The target is an HPt domain-containing protein from Eubacteriales: MTIQECYEKMGGNFEEVIRRLRKEDFVKKFLVKFPDDPSYGELVESMDKGDVEVGFRAAHTLKGVCQNLGLERLFKSSNEVTEALRSGDKDKASTYMPQVKEDYKVTVDAINEFINNGE

The starting binder is a nanobody (VHH) of 112 residues: EVQLVESGGGLVQAGGSLRLSCVASGIKVEEYFMAWYRQPPGNERDWVATIFRGVGVYADSVKGRFTVSRDNAKNTLYLQMNSLEPEDTATYYCWDDFEEIWGQGTLVTVSS

Folding the sequences together gives this model.
Amino acid sequence: MTIQECYEKMGGNFEEVIRRLRKEDFVKKFLVKFPDDPSYGELVESMDKGDVEVGFRAAHTLKGVCQNLGLERLFKSSNEVTEALRSGDKDKASTYMPQVKEDYKVTVDAINEFINNGE
Amino acid sequence: EVQLVESGGGLVQAGGSLRLSCVASGIKVEEYFMAWYRQPPGNERDWVATIFRGVGVYADSVKGRFTVSRDNAKNTLYLQMNSLEPEDTATYYCWDDFEEIWGQGTLVTVSS
Repeated sequence: MTIQECYEKMGGNFEEVIRRLRKEDFVKKFLVKFPDDPSYGELVESMDKGDVEVGFRAAHTLKGVCQNLGLERLFKSSNEVTEALRSGDKDKASTYMPQVKEDYKVTVDAINEFINNGE
Repeated sequence: EVQLVESGGGLVQAGGSLRLSCVASGIKVEEYFMAWYRQPPGNERDWVATIFRGVGVYADSVKGRFTVSRDNAKNTLYLQMNSLEPEDTATYYCWDDFEEIWGQGTLVTVSS
């Protein structure tokens, strides 16, 4: 599995991230650390507790990490949650959480496949 | 408003060391790709190093001699420069890759 194929599987924007980071080896170094990022888990936990303040911070961080790594699919869904929580609308944010969870799973599954079977 | 302020430059003899600092405001350095560039006298800006989430990548010319790091509590990016050579003489700039914002630069002069 190539890094380009990994980005295709997760709906990412490889052209944007390679332009920013210059080399595939650099993209690989940063991408493989994404599953260790705690912001997704913090988002899910805070939404389960109804903690809008913590949830907003976690969603905003997840959105920012996704944007920087070119994880466009997960960026889009995490942005919807971020904006809903910015306005204090917990119920609207909750309606986006199933999409965030799906996009996160698709993203992490692709990255883990790349780690195990990539070049 | 995003601002980046570099410091720590100066005159050093070949083989010496310096640590540059970049204090950020308006962003959190841990959330974004942050980089160091340098502009040798009369030349274009060259990429030096990039850091994200504790992972650093380096230009071949500085690999093994320079280390990029950050202190999230102080919102500060560092460049530790060891085994300095005259070819390292340049104005060093901090860069926020997402906002495309430069600092004002700090001059490093390495004498032979």

Both chains are numbered sequentially, without an antibody numbering scheme. The structures and outcomes discussed here are model predictions, and none has been tested by experiment.

The site on the target is mostly helical. It has a hydrophobic patch made of L21, F26, F30, V65 and L69, with polar and charged residues around it, among them R20, K29, K33, D37, H60, T61, Q67 and N68.

The starting binder covers this patch with F33 from CDR1 and F52, V55 and V57 from CDR2. Its R53, also in CDR2, forms a salt bridge with the target's D37, and the backbone of its E31 hydrogen-bonds to the target's N68. From CDR3, D97 pairs with the target's R20 and F98 rests on Q67. The framework takes part as well, with Y37 hydrogen-bonding to the target's R22 and W47 lying against R22 and F26. Every substitution below is in the binder, and each mutant is made from, and compared with, the best design so far.

We begin with Y32T+V57Y. Y32, in CDR1, only grazes the target's N68, while V57 lies against the target's F26 and F30. If you make these substitutions, predicted binding goes down sharply. The model cannot place the mutant with confidence, so there are no new contacts to read. A tyrosine may be too large for the space the valine fills, but the two changes cannot be separated. The starting design stays.

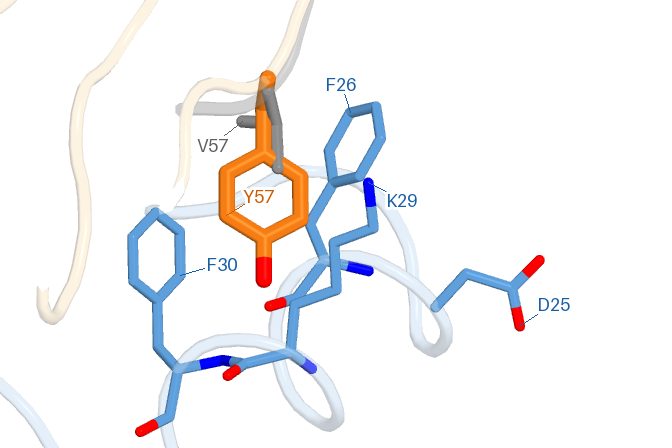
V57Y laid onto the earlier design's pose near the target's D25, F26, K29 and F30, with the old side chain in gray, the new one in orange and target residues in blue. In every panel, a dashed line is a polar contact in that particular model; the description keeps to bonds found in a majority of the models.

Next consider F33L. The phenylalanine sits among the target's L21, F30, N68 and L69. This substitution is predicted to strengthen binding to the target. L33 rests against N68 and makes a backbone hydrogen bond to it, while its neighbors gain contacts, E31 with the target's T61 and Y32 with G64. The smaller side chain probably lets CDR1 settle closer to the target, which would repay the hydrophobic contact given up. F33L is carried forward.

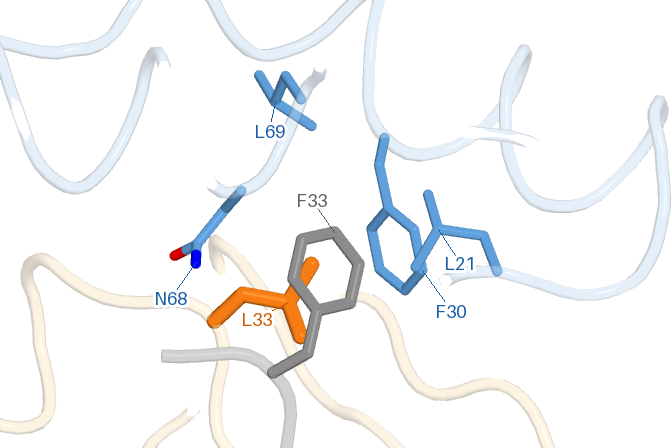
F33L with the target's L21, F30, N68 and L69.

In V55T+E100Q, the valine being replaced touches the target's K29, F30 and K33, and E100, in CDR3, has no lasting contact. Introduced into the best design so far, the pair produces a gain in predicted binding. T55 keeps the contact with F30 and hydrogen-bonds to K33, while Q100 still makes no consistent contact. Threonine has nearly the shape of valine but carries a hydroxyl, which suits a position between an aromatic ring and a lysine. That is a plausible explanation, although removing the charge at 100 could also matter. Both substitutions are kept.

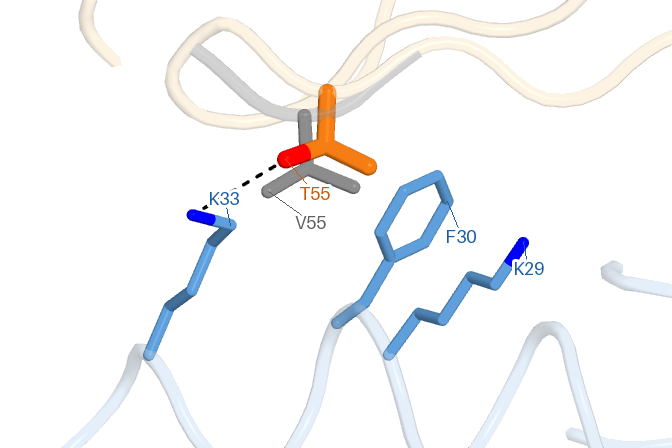
V55T with the target's K29, F30 and K33.

G54L+V57E changes CDR2 at a glycine with no regular target contact and at the valine on the target's F26 and F30. By the model's estimate, it impairs binding severely, and no reliable complex emerges. Glutamate would put a charge against aromatic rings, and leucine may not tolerate a backbone shape that glycine allows. Either could be responsible, and neither is kept.

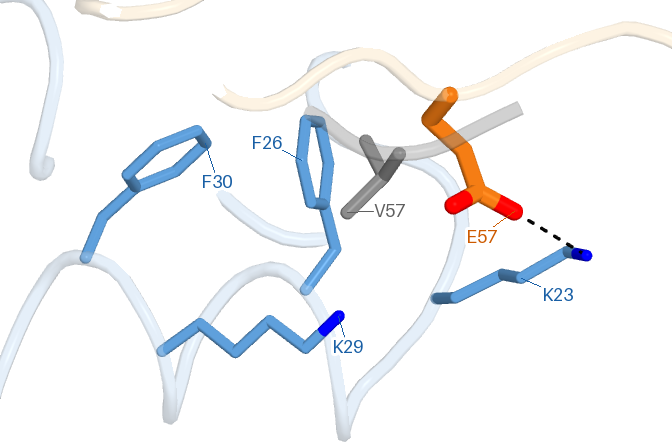
V57E with the target's K23, F26, K29 and F30.

Now take L33I+F52L. In the current model, L33 touches the target's L21, F30 and N68, and F52 touches F30, K33, V65 and L69. If you make this pair, computed binding falls a long way. The binder shifts: I33 meets the target's R20, L21 and N68, while L52 meets L21, F26, F30 and N68, having left V65 and L69. The binder's E31 and Y32 both lose the target's T61, and new contacts with K23 and F26 do not make up the difference. A leucine perhaps cannot span the patch as the ring does. The pair is dropped.

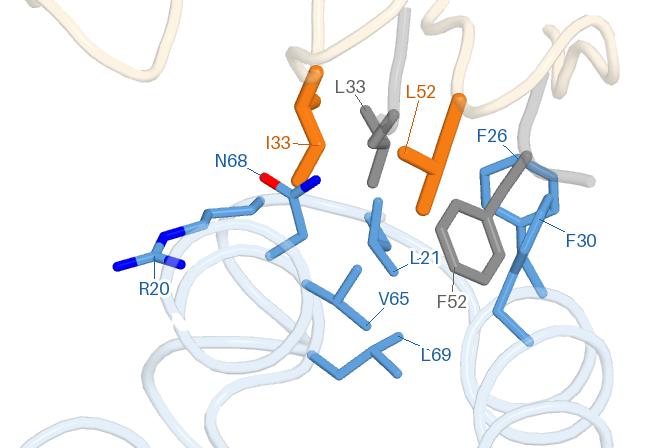
F52L and L33I with the target's R20, L21, F26, F30, V65, N68 and L69.

Y32W+D97E enlarges two side chains. Y32 lies on the target's T61 and G64, and D97 forms the salt bridge with R20. The substitutions weaken predicted binding to the target. W32 adds a contact with the target's H60, and E97 keeps the salt bridge while reaching N68. However, the binder's E31 loses its hydrogen bond to T61, and F52 loses the target's K33. The extra bulk may displace well-placed neighbors, so a residue that touches more need not help. The best design so far is unchanged.

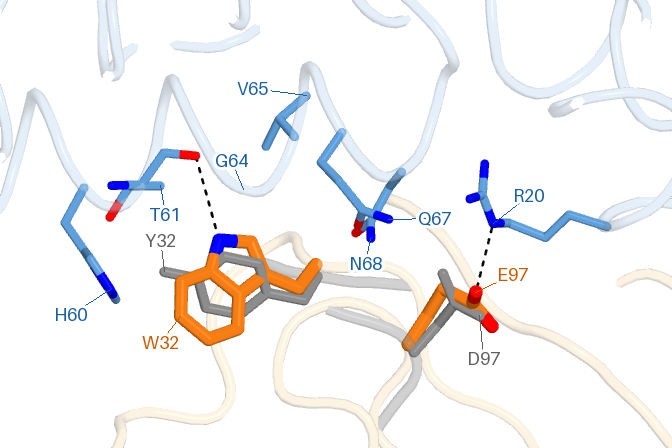
Y32W and D97E with the target's R20, H60, T61, G64, V65, Q67 and N68.

R53W+T55F puts aromatic rings at two polar positions of CDR2. R53 pairs with the target's D37 and leans on K33, while T55 touches F30 and hydrogen-bonds to K33. In the best design so far, these changes produce a large loss in modelled binding. W53 spreads over the target's K33, F34, D37, V65 and L69, and F55 over K29, F30 and K33. Yet the salt bridge and hydrogen bond are gone, as is the backbone bond from the binder's L33 to the target's N68. This charged edge of the site seems to need polar partners more than added surface. Neither ring is retained.

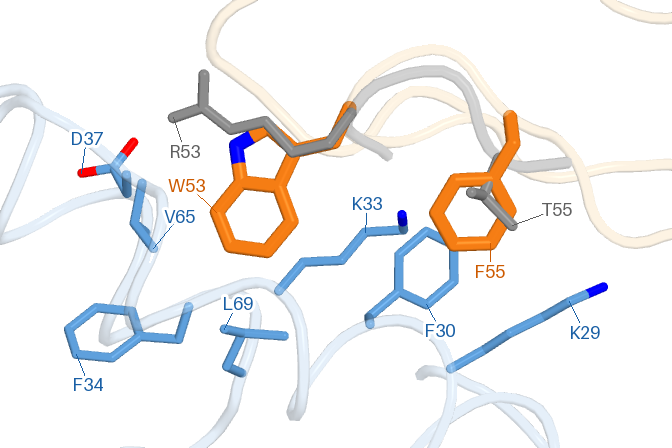
R53W and T55F with the target's K29, F30, K33, F34, D37, V65 and L69.

F52I+V57I concerns the ring that reaches the target's F30, K33, V65 and L69, and the valine on F26 and F30. It probably impairs binding, and the predicted effect is large. I57 touches the same residues as the valine did, but I52 holds only F30. The binder's L33 also loses the target's L21 and its backbone bond to N68. The contacts point to an underfilled space at 52, though I57 may share the blame. We keep F52 and V57.

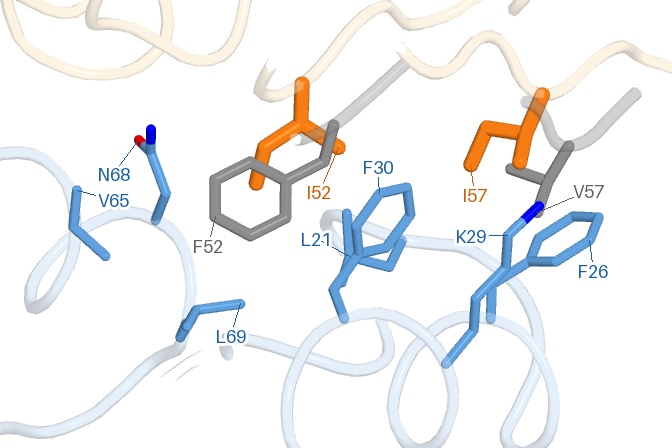
F52I and V57I with the target's L21, F26, K29, F30, V65, N68 and L69.

Here is L33I alone. The leucine lies against the target's L21, F30 and N68, with a backbone hydrogen bond to N68. If you make this substitution, predicted binding goes down. I33 preserves all of those interactions, and the only loss is a contact between the binder's F98 and the target's K63. Isoleucine branches closer to the backbone, which might strain the loop, but the contacts do not really explain the result. Leucine stays for now.

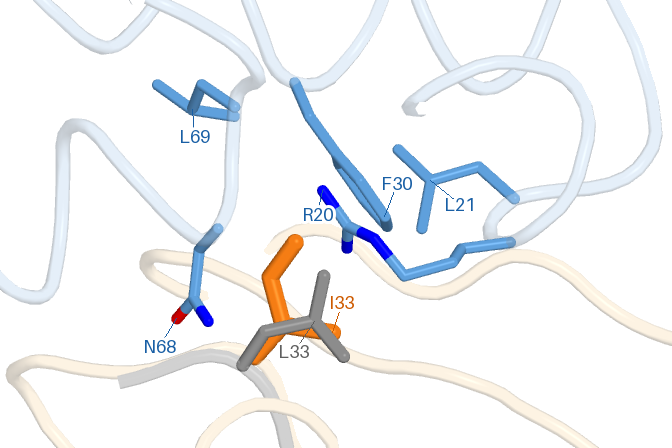
L33I with the target's R20, L21, F30, N68 and L69.

Y32A+L33I combines that substitution with removal of the neighboring ring, which rests on the target's T61 and G64. The pair greatly strengthens binding to the target in the prediction. A32 merely brushes N68, and I33 keeps L21 and N68, backbone bond included, while leaving F30. The binder moves, so that its K28 lies on the target's H60 and its E31 gives up T61 to hydrogen-bond to H60 and rest on G64. The bond from the binder's Y37 to the target's R22 is lost.

Since L33I alone was unfavorable, the gain traces to Y32A, at least alongside I33. The target's G64 has no side chain, and removing the tyrosine may let CDR1 fit more closely against that flat stretch of helix. This mutant becomes the best design so far.

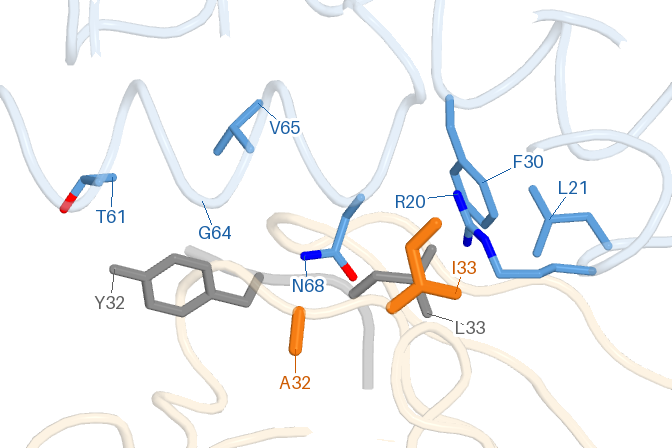
L33I and Y32A with the target's R20, L21, F30, T61, G64, V65 and N68.

Next comes T50F+R53F, in CDR2. T50 touches the target's F30, and R53 pairs with D37 while resting on V65. Introduced into the new design, these substitutions produce a steep loss in predicted binding. F50 reaches the target's L21, R22 and F30, and F53 lies on K33, D37 and P38 without a salt bridge. The binder shifts, its K28 and E31 leave H60, and E31 returns to T61. Both crowding at 50 and the missing charge at 53 are plausible causes. The pair is set aside.

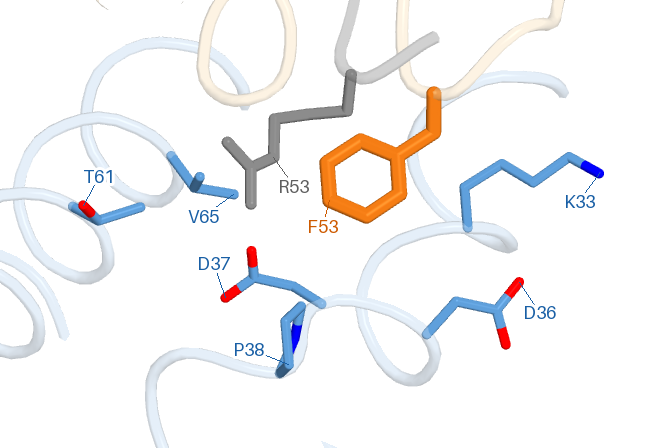
R53F with the target's K33, D36, D37, P38, T61 and V65.

E31S+I33Y alters CDR1 where E31 engages the target's H60, G64 and N68, and where I33 meets L21 and N68. The model suggests that it impairs binding badly, and offers no dependable pose. Serine is probably too short to reach H60 as glutamate does, and tyrosine may crowd the interface, but this mutant cannot tell us which matters. Neither is adopted.

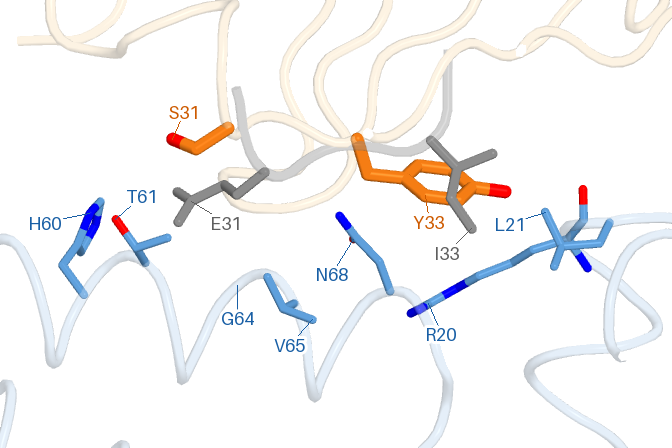
I33Y and E31S with the target's R20, L21, H60, T61, G64, V65 and N68.

In A32L+V57Y, the alanine hardly touches the target's N68, and the valine now lies on F26 and K29. If you make both changes, expected binding drops sharply, again with no trustworthy pose. V57Y has now given this result with two different partners, which casts suspicion on it. Both partners changed position 32, however, and leucine may refill the space that alanine freed. A32 and V57 remain.

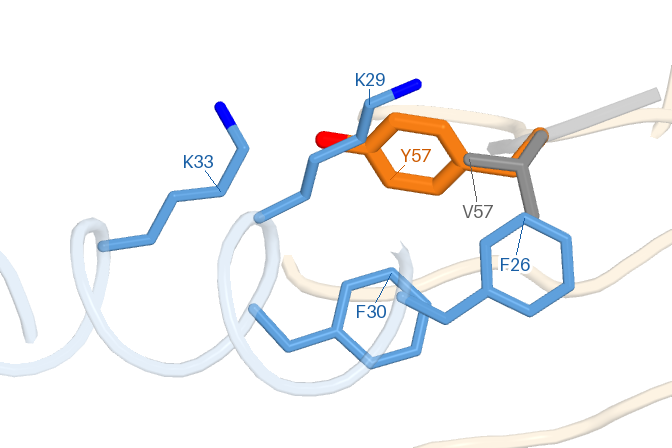
V57Y with the target's F26, K29, F30 and K33.

I33Y by itself replaces the side chain on the target's L21 and N68. It is predicted to weaken binding to the target greatly, and the model finds no convincing placement. This substitution is therefore enough to account for the result of E31S+I33Y, leaving the effect of E31S unknown. Phenylalanine was accommodated here in the starting design, so the trouble may be the added hydroxyl, or a lack of room for a ring once CDR1 has moved. I33 stays.

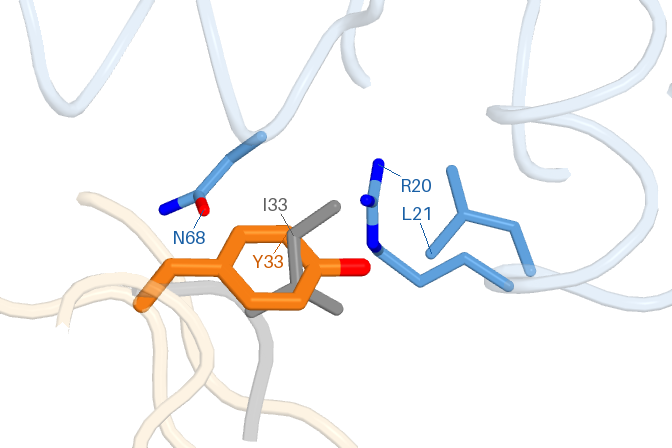
I33Y with the target's R20, L21 and N68.

E31R+F98E reverses one charge and adds another. E31 hydrogen-bonds to the target's H60 and touches G64, and F98 lies along R20 and Q67. In the best design so far, the pair produces a large loss in computed binding. R31 keeps the backbone bond to the target's N68 and touches H60 and T61, but no longer hydrogen-bonds to H60. E98 finds no stable partner, even though the ring it replaces touched an arginine. The binder's K28 also loses H60, and I33 loses its backbone bond. Both original side chains seem useful, though their shares are unresolved, and both are kept.

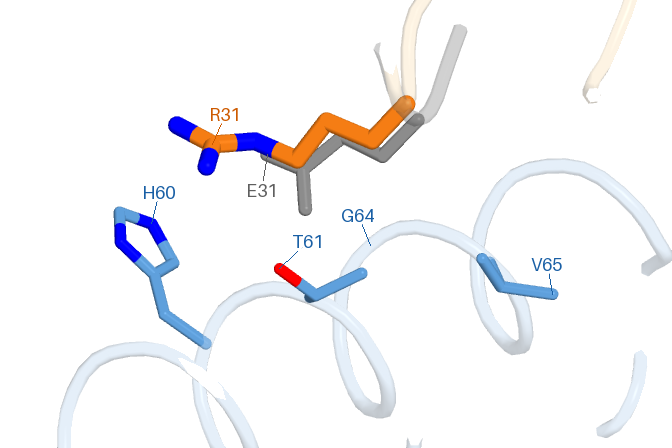
E31R with the target's H60, T61, G64 and V65.

F52V+Q100Y shrinks the residue on the target's F30, V65, N68 and L69, and enlarges one that only skims R20. According to the model, it impairs binding heavily, and the complex cannot be placed reliably. Valine would probably leave a gap over the hydrophobic patch, in line with the other replacements of F52, but an effect of Y100 cannot be excluded. The mutant is discarded.

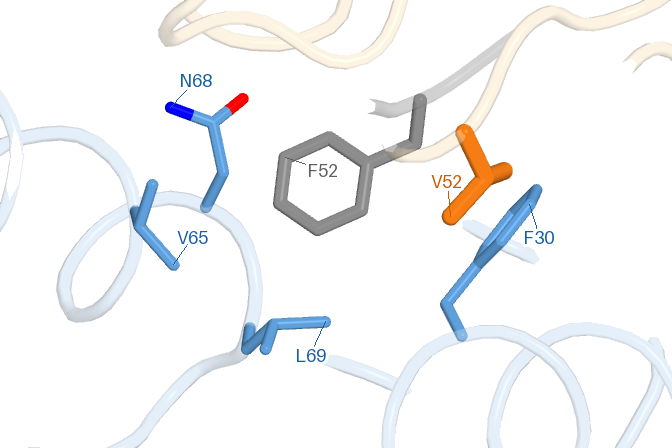
F52V laid onto the earlier design's pose, with the target's F30, V65, N68 and L69.

F52L+R53N changes that same ring together with the arginine that pairs with the target's D37 and touches V65. If you make these substitutions, predicted binding goes far down. L52 moves toward the target's L21 and F26, keeping F30 but leaving V65, N68 and L69, and N53 touches only F30. The binder shifts, its framework regains R22, and CDR1 loses H60 and G64. It appears that the shorter side chains cannot hold CDR2 in place. Neither is carried forward.

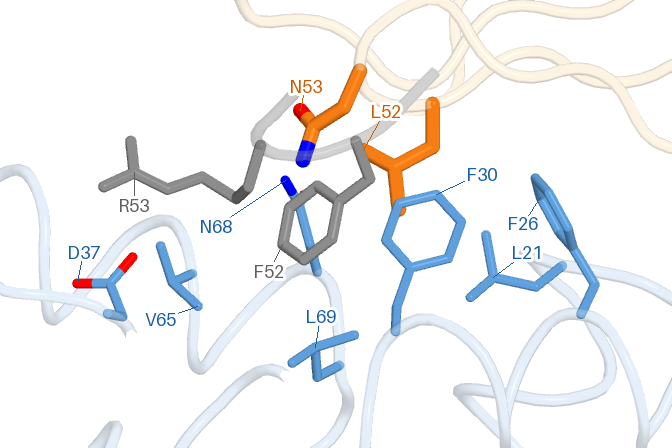
F52L and R53N with the target's L21, F26, F30, D37, V65, N68 and L69.

The best design overall is therefore the one reached with Y32A+L33I. It differs from the start by Y32A+F33I+V55T+E100Q, is predicted to bind far better, and has a confidently modelled interface.

Its sequence is: EVQLVESGGGLVQAGGSLRLSCVASGIKVEEAIMAWYRQPPGNERDWVATIFRGTGVYADSVKGRFTVSRDNAKNTLYLQMNSLEPEDTATYYCWDDFEQIWGQGTLVTVSS

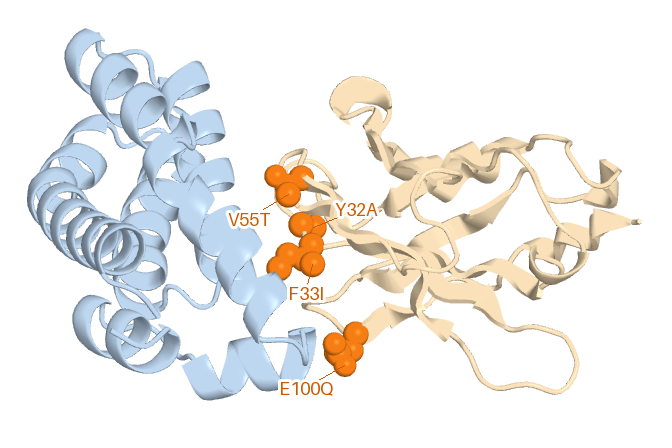
The whole final complex, with the target in pale blue, the binder in pale orange and the side chains that differ from the start as orange spheres.

What does this target want from a binder? Over the hydrophobic patch, the predictions favor an aromatic ring at 52, reaching the target's F30, V65, N68 and L69, with modest side chains nearby: T50 on F30 and V57 on F26 and K29. The framework's W47 also covers F26. Every mutant that shrank F52 or replaced V57 fared far worse, although each carried a second substitution.

In CDR1, the predictions favor a very small residue at 32 and an aliphatic one at 33, which touches the target's L21 and bonds through its backbone to N68. Leucine does better beside Y32, while isoleucine with A32 gives the best result seen. In that arrangement, the binder's K28 and E31 both reach the target's H60.

Around the edge, the favored design has matched polar partners: R53 for the target's D37, T55 for K33, E31 for H60 and D97 for R20, with F98 lying on R20 and Q67. The predictions argue most directly against tyrosine at 33 in this design. On the evidence of paired substitutions, they also discourage bulk at 32, 50 and 57, a charge at 57, and trading the polar side chains at 53 and 55 for aromatic rings, even when the rings touch more of the target.